# Nanobody design against a DUF309 domain-containing protein

A tryptophan, set in a helix near a glutamate and a leucine, marked the modelled site on a bacterial DUF309 domain-containing protein. Every structure and outcome below came from computation, with predicted interfaces standing in for laboratory measurements.

Target sequence: MREDTEHLEVAYREGLRLFNAGHYWHAHEQWEYCWLRVEGEAATFYKAIIQTAAALVKWQQGNRRGLALNWAKSRQRLLSLPRHYQGLDLVKLRQAMDALDDGASEAPPVLMVVQ

Starting nanobody: QVQLVESGGGLVQAGGSLRLSCAASGRTSRLYAMGWFRQAQGKEREFVATIRVLTDFEYYTNSVKGRFTISRDDATNTVYLQMNSLKPEDTAIYYCAALLSPYSRDYHRPEAYDYWGQGTQVTVSS

Folding the sequences together gives this model.
């Protein structure tokens, strides 16, 4: 049955759109749908981008401790994955988030799917 | 296949504090949320607070906001409800609940939750 796969792809892409629009709370909800329906490396990936979105919610609230705590969890998961996963460059994601967490940047990451 | 065990209920004077605990065991790898509901005598079970397992995002009903804090210990799959500035109106049986499927807009409804604890009585005297 391919319908669940199509719904997963829709939720994934909608999450990317929401994330890039700065709607991190809503992005994480789309990806939670995906996380609970996949296993293995894919589950790790979704957990990581969900936690990245959560870190950015905290950042938008001015809560630097909440940013750091959520990002630390996500960062650890991202390190266990290949550089490119589901069209995203995870090294670039980590670099942008590290810069935000360190205070070296105020520019949040943009998630671009490279095909 | 998730078991929930509450503790921490009791009798307290108005203005006092209590801390409830709920330990989850069993097949917890797909838990989406854990939360607290309460039921006063003669009333329907109502939402108090919930926490998302992955992100620790917290949600509260309006009447407890600022007074109650939900938190979670990831290592032990335990959820806590710190209840401060307690009022007689907070008197109820408090139930721990766990949700496996993400019904994000319905998590404040008891019908959305898959597993329930036995409840713990909280009594706030004036």
């Amino acid at each position: 049955m391919r319908e669940d796969t199509e719904h997963l792809e829709v939720a994934y892409r909608e999450g990317l759109r929401l994330f890039n629009a700065g709607h991190y709370w809503h992005a994480h909800e789309q990806w939670e749908y995906c996380w609970l329906r996949v296993e293995g490396e894919a589950a790790t990936f979704y957990k990581a981008i969900i936690q990245t979105a959560a870190a950015l919610v905290k950042w938008q609230q001015g809560n630097r401790r909440g940013l750091a705590l959520n990002w630390a969890k996500s960062r650890q998961r991202l390190l266990s994955l290949p550089r490119h996963y589901q069209g995203l460059d995870l090294v670039k994601l980590r670099q942008a988030m590290d810069a935000l967490d360190d205070g070296a940047s105020e520019a949040p990451p943009v998630l671009m799917v490279v095909q | 296949q998730v078991q929930l065990v509450e503790s921490g209920g009791g009798l307290v004077q108005a203005g006092g504090s209590l801390r409830l605990s709920c330990a989850a065991s069993g097949r917890t790898s797909r838990l989406y949320a854990m939360g607290w509901f309460r039921q006063a005598q003669g009333k329907e079970r109502e939402f108090v607070a919930t926490i998302r397992v992955l992100t620790d995002f917290e949600y509260y009903t309006n009447s407890v906001k600022g007074r109650f804090t939900i938190s979670r210990d990831d290592a032990t799959n335990t959820v806590y409800l710190q209840m401060n500035s307690l009022k007689p109106e907070d008197t109820a049986i408090y139930y721990c609940a766990a949700l496996l499927s993400p019904y994000s807009r319905d998590y404040h409804r008891p019908e959305a939750y898959d597993y329930w604890g036995q409840g713990t009585q909280v009594t706030v005297s004036s």

Numbering runs sequentially along each chain, without an antibody scheme. The nanobody's CDR2 loop made most of the initial contacts: Arg52 paired with target Glu32, Leu54 lay against target Trp35, and Thr55, Phe57 and Tyr59 covered neighbouring helical surface. Binder Tyr32 in CDR1 and Pro102 in CDR3 both met target Leu36. Each variant was built from and compared with the parent, the best design up to that point.

## 1. L100Y

L100Y is expected to make little difference. Neither leucine nor tyrosine at this CDR3 position held a steady contact with the target. Binder Arg30 gained a hydrogen bond to the backbone of target Val38, without evident benefit, and the starting design remained the parent.

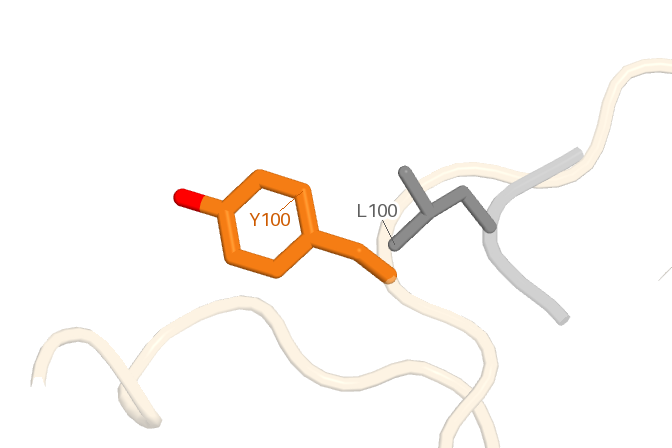
L100Y is shown with the old side chain in gray and the new in orange; target residues, blue in other close-ups, are too distant to appear. In every panel, a dashed line is a polar contact in that particular model; a bond that most other predictions lack is treated as absent in the text.

## 2. L100F

Predicted affinity stayed about level with L100F, which was not kept. Phenylalanine also failed to engage the target, and the same hydrogen bond from binder Arg30 appeared. An aromatic ring here seemed to offer nothing, with or without a hydroxyl.

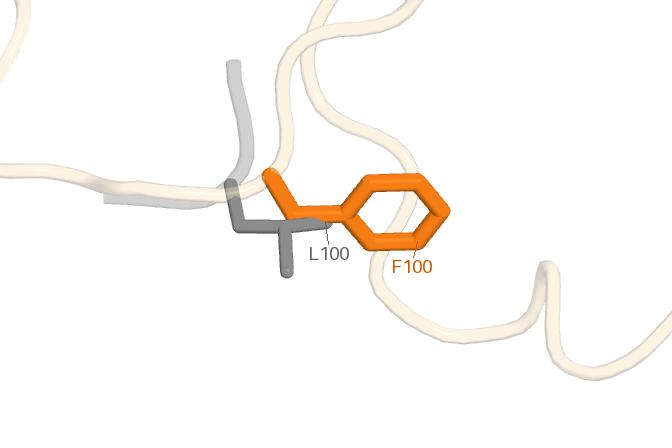
L100F is shown with no target residue near enough to draw.

## 3. Y59F

The change Y59F is expected to help, and this variant became the parent. The CDR2 ring rested against target Trp25 both before and after losing its hydroxyl. A less polar ring may have suited the tryptophan, although the unchanged contact did not establish a cause.

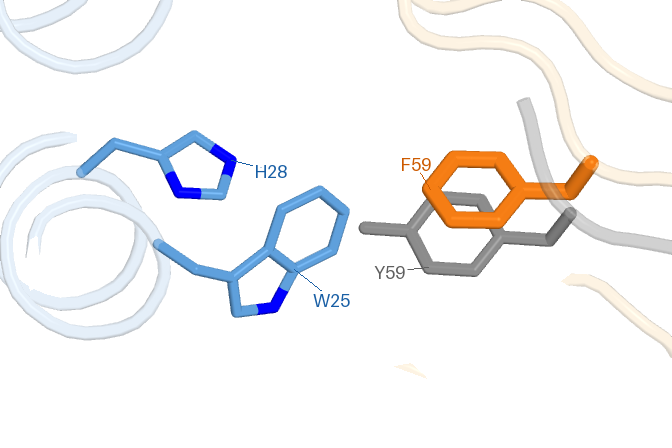
Y59F appears beside target Trp25 and His28.

## 4. R52K + S101A

Together, R52K + S101A are expected to enhance affinity, and both were carried forward. Binder Lys52 preserved the arginine's salt bridge to target Glu32, packed against that glutamate and added a hydrogen bond to target His28. In CDR3, alanine only grazed target Leu36, as serine had. Lysine's compact charged tip may have fitted this polar patch better, but neither change was tested alone.

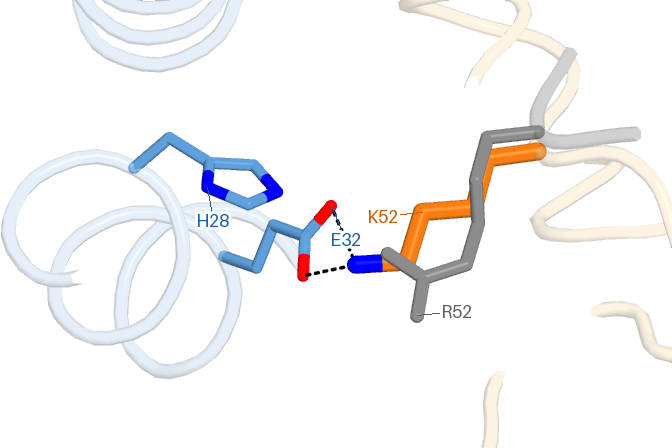
R52K is drawn with target His28 and Glu32.

## 5. Y32S + A101S + R105Q

The combination Y32S + A101S + R105Q is expected to hurt and was dropped. Binder Tyr32 had hydrogen-bonded to target Glu32 and packed against Glu32, Trp35 and Leu36, whereas serine only brushed the last two. Binder position 105 lost its contact with target Glu29, while 101 stayed marginal.

Elsewhere, binder Arg30 gained a salt bridge to target Glu39, and binder Pro102 met target Tyr33. These additions apparently could not offset the losses, of which the aromatic ring was plausibly the costliest.

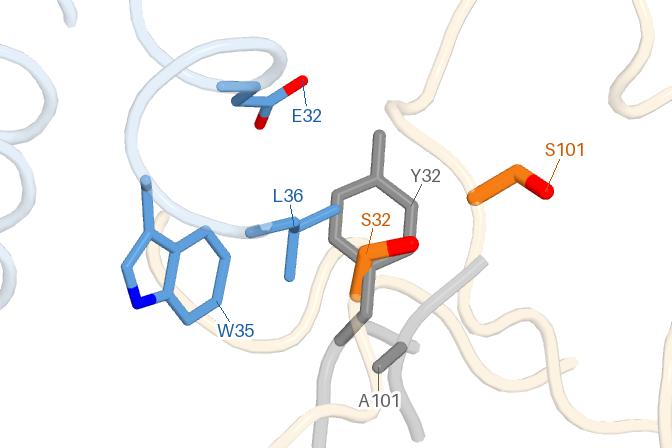
Y32S + A101S are shown near target Glu32, Trp35 and Leu36.

## 6. P102G

P102G is expected neither to help nor to hurt, so the parent stood. Glycine gave up most of the proline's contact with target Leu36, but binder Ala101 packed there instead, perhaps compensating. Binder Tyr32, Lys52 and Arg105 also lost packing against target Leu36, Glu32 and Glu29, respectively, at no clear cost.

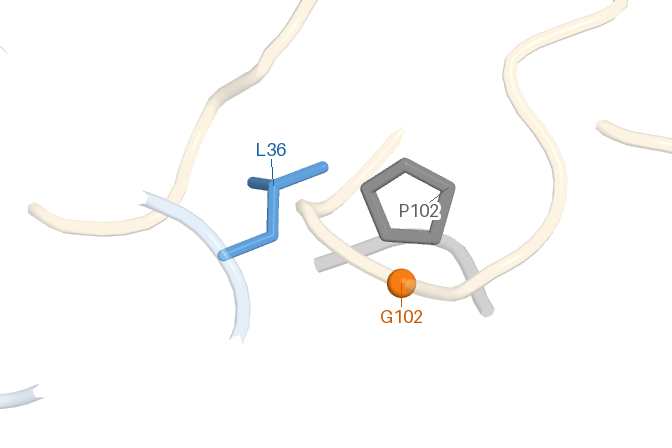
P102G appears next to target Leu36.

## 7. Y32V + D56Q + A101I

Y32V + D56Q + A101I is expected to reduce affinity sharply and was discarded. Binder Val32 retained only target Leu36 among the tyrosine's partners. Neutral glutamine could not sustain the salt bridge from CDR2 Asp56 to target Lys73. Binder Ile101 found no stable contact, and Lys52 stopped packing against target Glu32. Losing both a ring and a charge pair could explain the decline, though their shares were not separable.

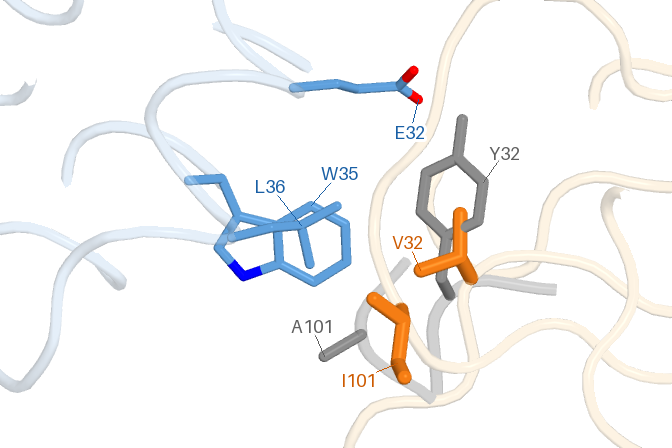
Y32V + A101I are drawn with target Glu32, Trp35 and Leu36.

## 8. K52Q + T55K + Y103Q

Combining K52Q + T55K + Y103Q is expected to hurt greatly, and the parent was retained. The variant could not be placed reliably on the target, so only the former contacts offered clues. Binder position 52 lost the charge that had paired with target Glu32, and a long, charged lysine replaced the threonine lying against target Ala54. Either might have been disruptive, whereas CDR3 Tyr103 had merely skimmed target Arg37.

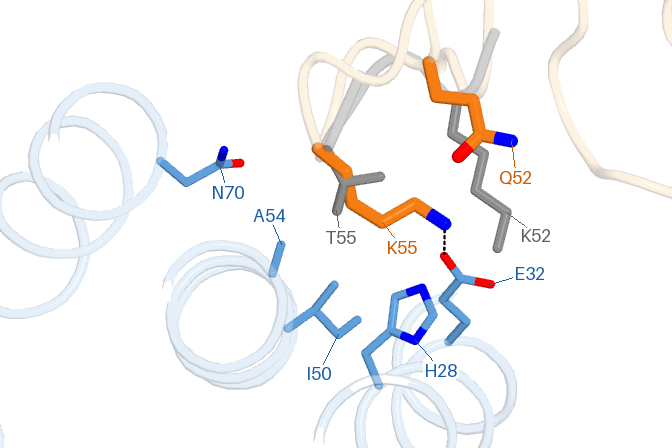
K52Q + T55K are shown among target His28, Glu32, Ile50, Ala54 and Asn70.

## 9. L54F

On its own, L54F is expected to reduce affinity severely, and it was rejected. Binder Leu54 had nestled among target Trp35, Lys47, Ile50 and Gln51, with a backbone hydrogen bond to Gln51. Phenylalanine left no dependable bound arrangement. Since both residues are hydrophobic, the likely problem was shape: a broad, rigid ring may not fit where a branched aliphatic chain does.

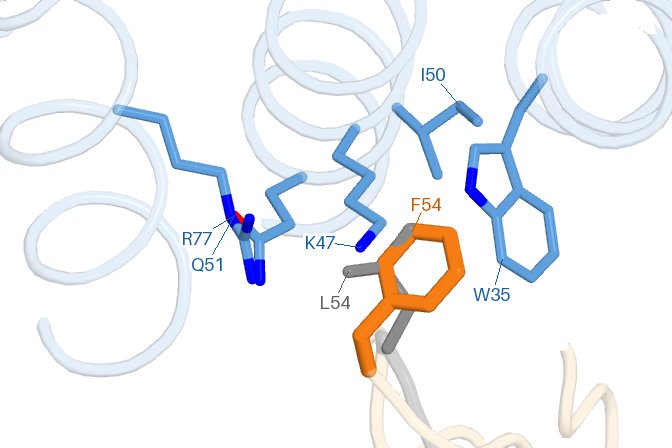
L54F appears amid target Trp35, Lys47, Ile50 and Gln51.

## 10. R105N

Little effect is expected from R105N, which was not adopted. The CDR3 arginine had lain against target Glu29, and the shorter asparagine scarcely reached it. That contact therefore seemed to contribute little.

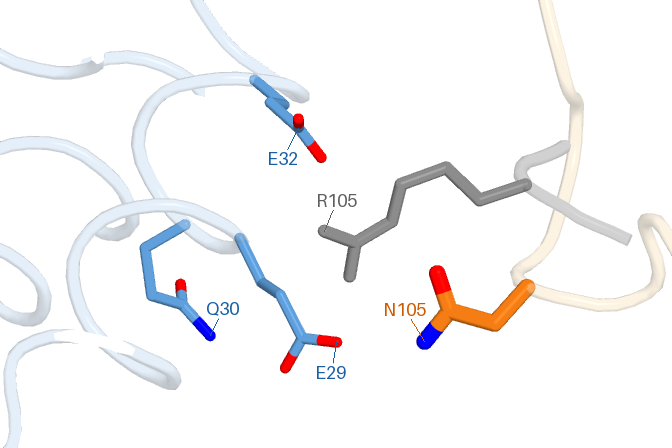
R105N is drawn near target Glu29, Gln30 and Glu32.

## 11. R105V

With R105V, expected affinity was essentially unchanged, and the parent stayed. Valine made no lasting contact with target Glu29 or its neighbours. Tolerance of both polar and hydrophobic replacements suggested that R105Q had not been the main liability in variant 5.

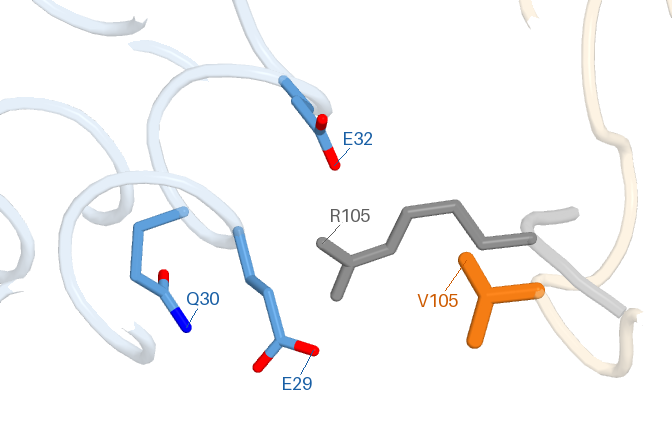
R105V is shown alongside target Glu29, Gln30 and Glu32.

## 12. L54P + P102G + Y103F

The set L54P + P102G + Y103F is expected to hurt badly and was not retained. Its position on the target was too uncertain to assign contacts. P102G alone had been neutral and binder Tyr103 was peripheral, so suspicion fell on L54P, without proof. Proline restricts the backbone and lacks the reach that had let leucine pack against target Trp35 and Ile50.

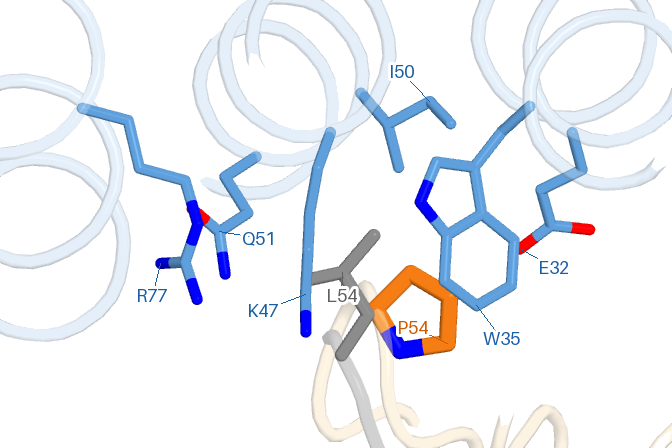
L54P is drawn with target residues including Trp35, Lys47, Ile50 and Gln51.

## 13. S29T + K52N + F57M

For S29T + K52N + F57M, a large reduction in affinity is expected, and the parent was kept. No trustworthy complex emerged. In the parent, CDR1 Ser29 had only grazed target Lys47, but binder Lys52 had supplied a salt bridge and Phe57 had spanned target Trp25, His28, Ala54, Val57 and Lys58. Removing the charge and the flat ring together probably undermined CDR2.

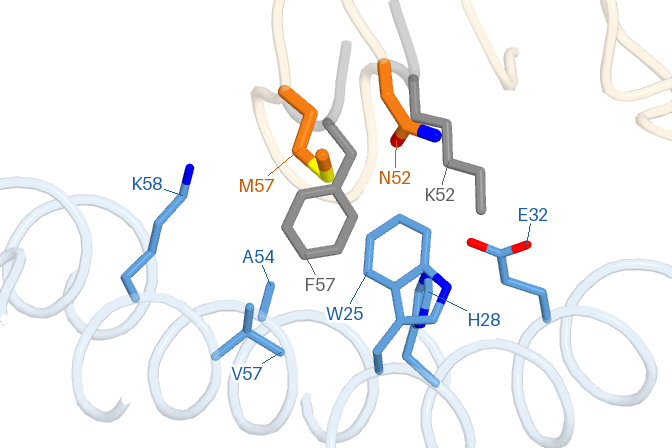
K52N + F57M appear with target Trp25, His28, Glu32, Ala54, Val57 and Lys58.

## 14. R30P

R30P is expected to be roughly neutral and was not carried forward. The CDR1 arginine had made glancing contacts with target Trp35, Leu36, Val38 and Glu39, and proline still brushed the first two. There was apparently little to lose at this position in this parent.

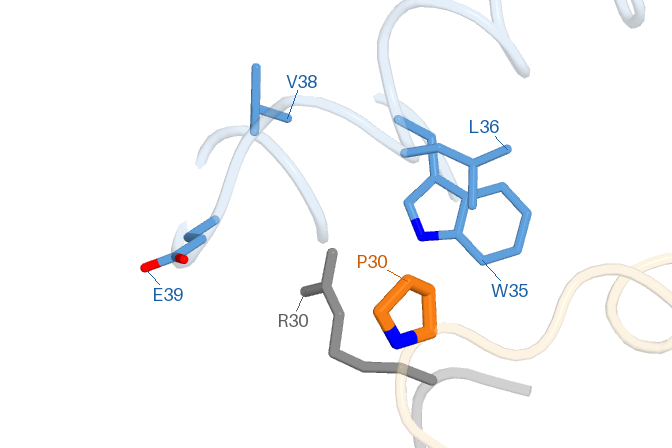
R30P is shown beside target Trp35, Leu36, Val38 and Glu39.

## 15. Y32F

Y32F is expected to enhance affinity, and it entered the parent. Binder Phe32 kept the packing against target Glu32, Trp35 and Leu36 while giving up the hydrogen bond to Glu32. Read alongside the poorer variants containing serine or valine here, this suggested that the ring mattered more than the hydroxyl. An interface hydrogen bond does not always repay the cost of removing its partners from water.

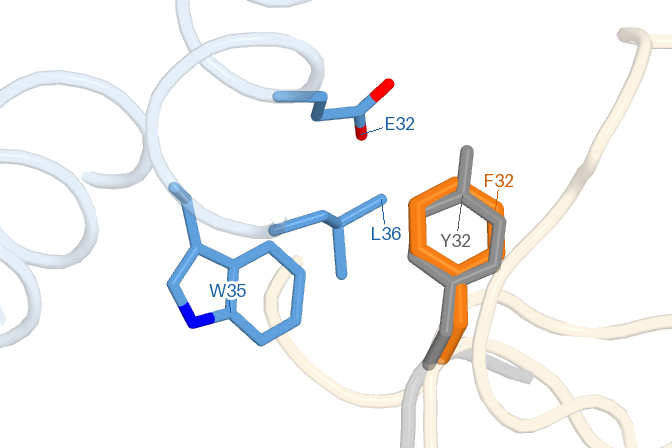
Y32F appears with target Glu32, Trp35 and Leu36.

## 16. S29D + L54I + D114N

As a group, S29D + L54I + D114N are expected to help, and all three were kept. Binder Ile54 preserved leucine's packing partners and its backbone hydrogen bond to target Gln51. Binder Asp29 lightly touched target Trp35 and Lys47, while CDR3 position 114 still had no steady contact. Binder Arg105 lost a hydrogen bond to the backbone of target Glu29.

Isoleucine may have fitted more snugly, or aspartate may have attracted the target lysine, but the contacts did not single out a cause.

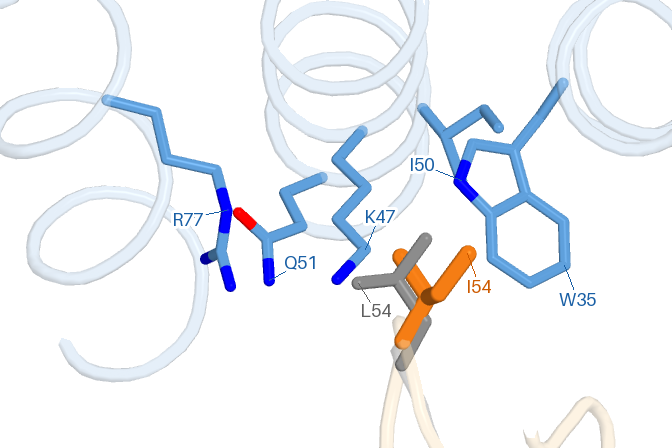
L54I is drawn among target Trp35, Lys47, Ile50 and Gln51.

## 17. I54T + F57V

The pair I54T + F57V is expected to reduce affinity greatly and was discarded. The variant had no reliable placement on the target. Threonine brought a smaller, polar side chain to the position facing target Trp35 and Ile50, while valine removed the ring beside target Trp25 and His28. Lost hydrophobic packing at either site, or both, was the likely explanation.

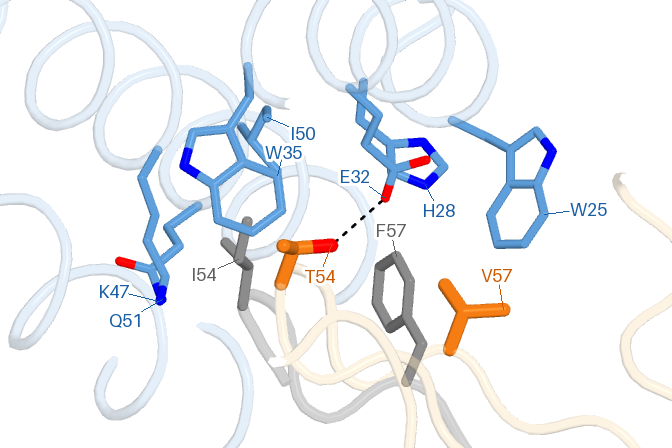
I54T + F57V are shown with target residues including Trp25, His28, Trp35 and Ile50.

## The resulting design

Variant 16 was the best overall, with a confidently predicted interface and a large expected improvement over the start. It carried S29D + Y32F + R52K + L54I + Y59F + S101A + D114N.

Final sequence: QVQLVESGGGLVQAGGSLRLSCAASGRTDRLFAMGWFRQAQGKEREFVATIKVITDFEFYTNSVKGRFTISRDDATNTVYLQMNSLKPEDTAIYYCAALLAPYSRDYHRPEAYNYWGQGTQVTVSS

In this model, binder Arg30 hydrogen-bonded to the backbone of target Trp35, Leu36 and Val38, and binder Arg105 formed a salt bridge with target Glu29. The nanobody's framework Arg72 lay near target Lys73, a possible repulsion that went untested.

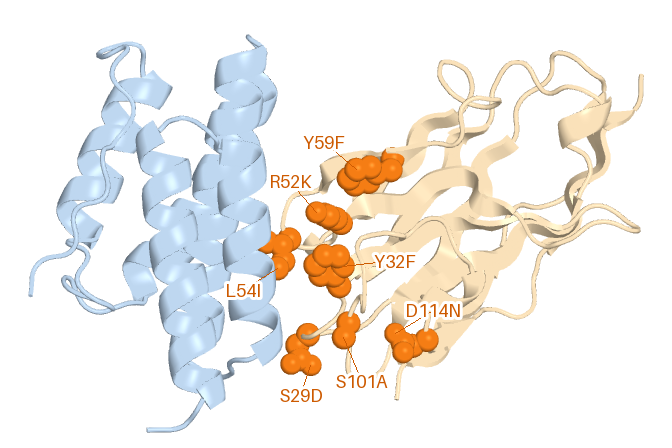
The final complex shows the target in pale blue and the binder in pale orange, with side chains that differ from the start as orange spheres.

## What the target wanted from a binder

The predictions favored an interface centred on CDR2. Its hydrophobic anchors were isoleucine or leucine at binder position 54, against target Trp35 and Ile50, and phenylalanines at 57 and 59, against target Trp25. Binder Lys52 and Asp56 supplied charges complementary to target Glu32 and Lys73, while Phe32 in CDR1 added a ring beside target Trp35. At binder positions 32 and 59, phenylalanine was preferred to tyrosine, whereas 30, 100, 102 and 105 tolerated the single changes tried.

The clearest thing to avoid was phenylalanine at binder position 54. On the less direct evidence of combined changes, the predictions also disfavored proline or threonine there, lysine at 55, loss of charge at 52 or 56, and loss of the ring at 32 or 57.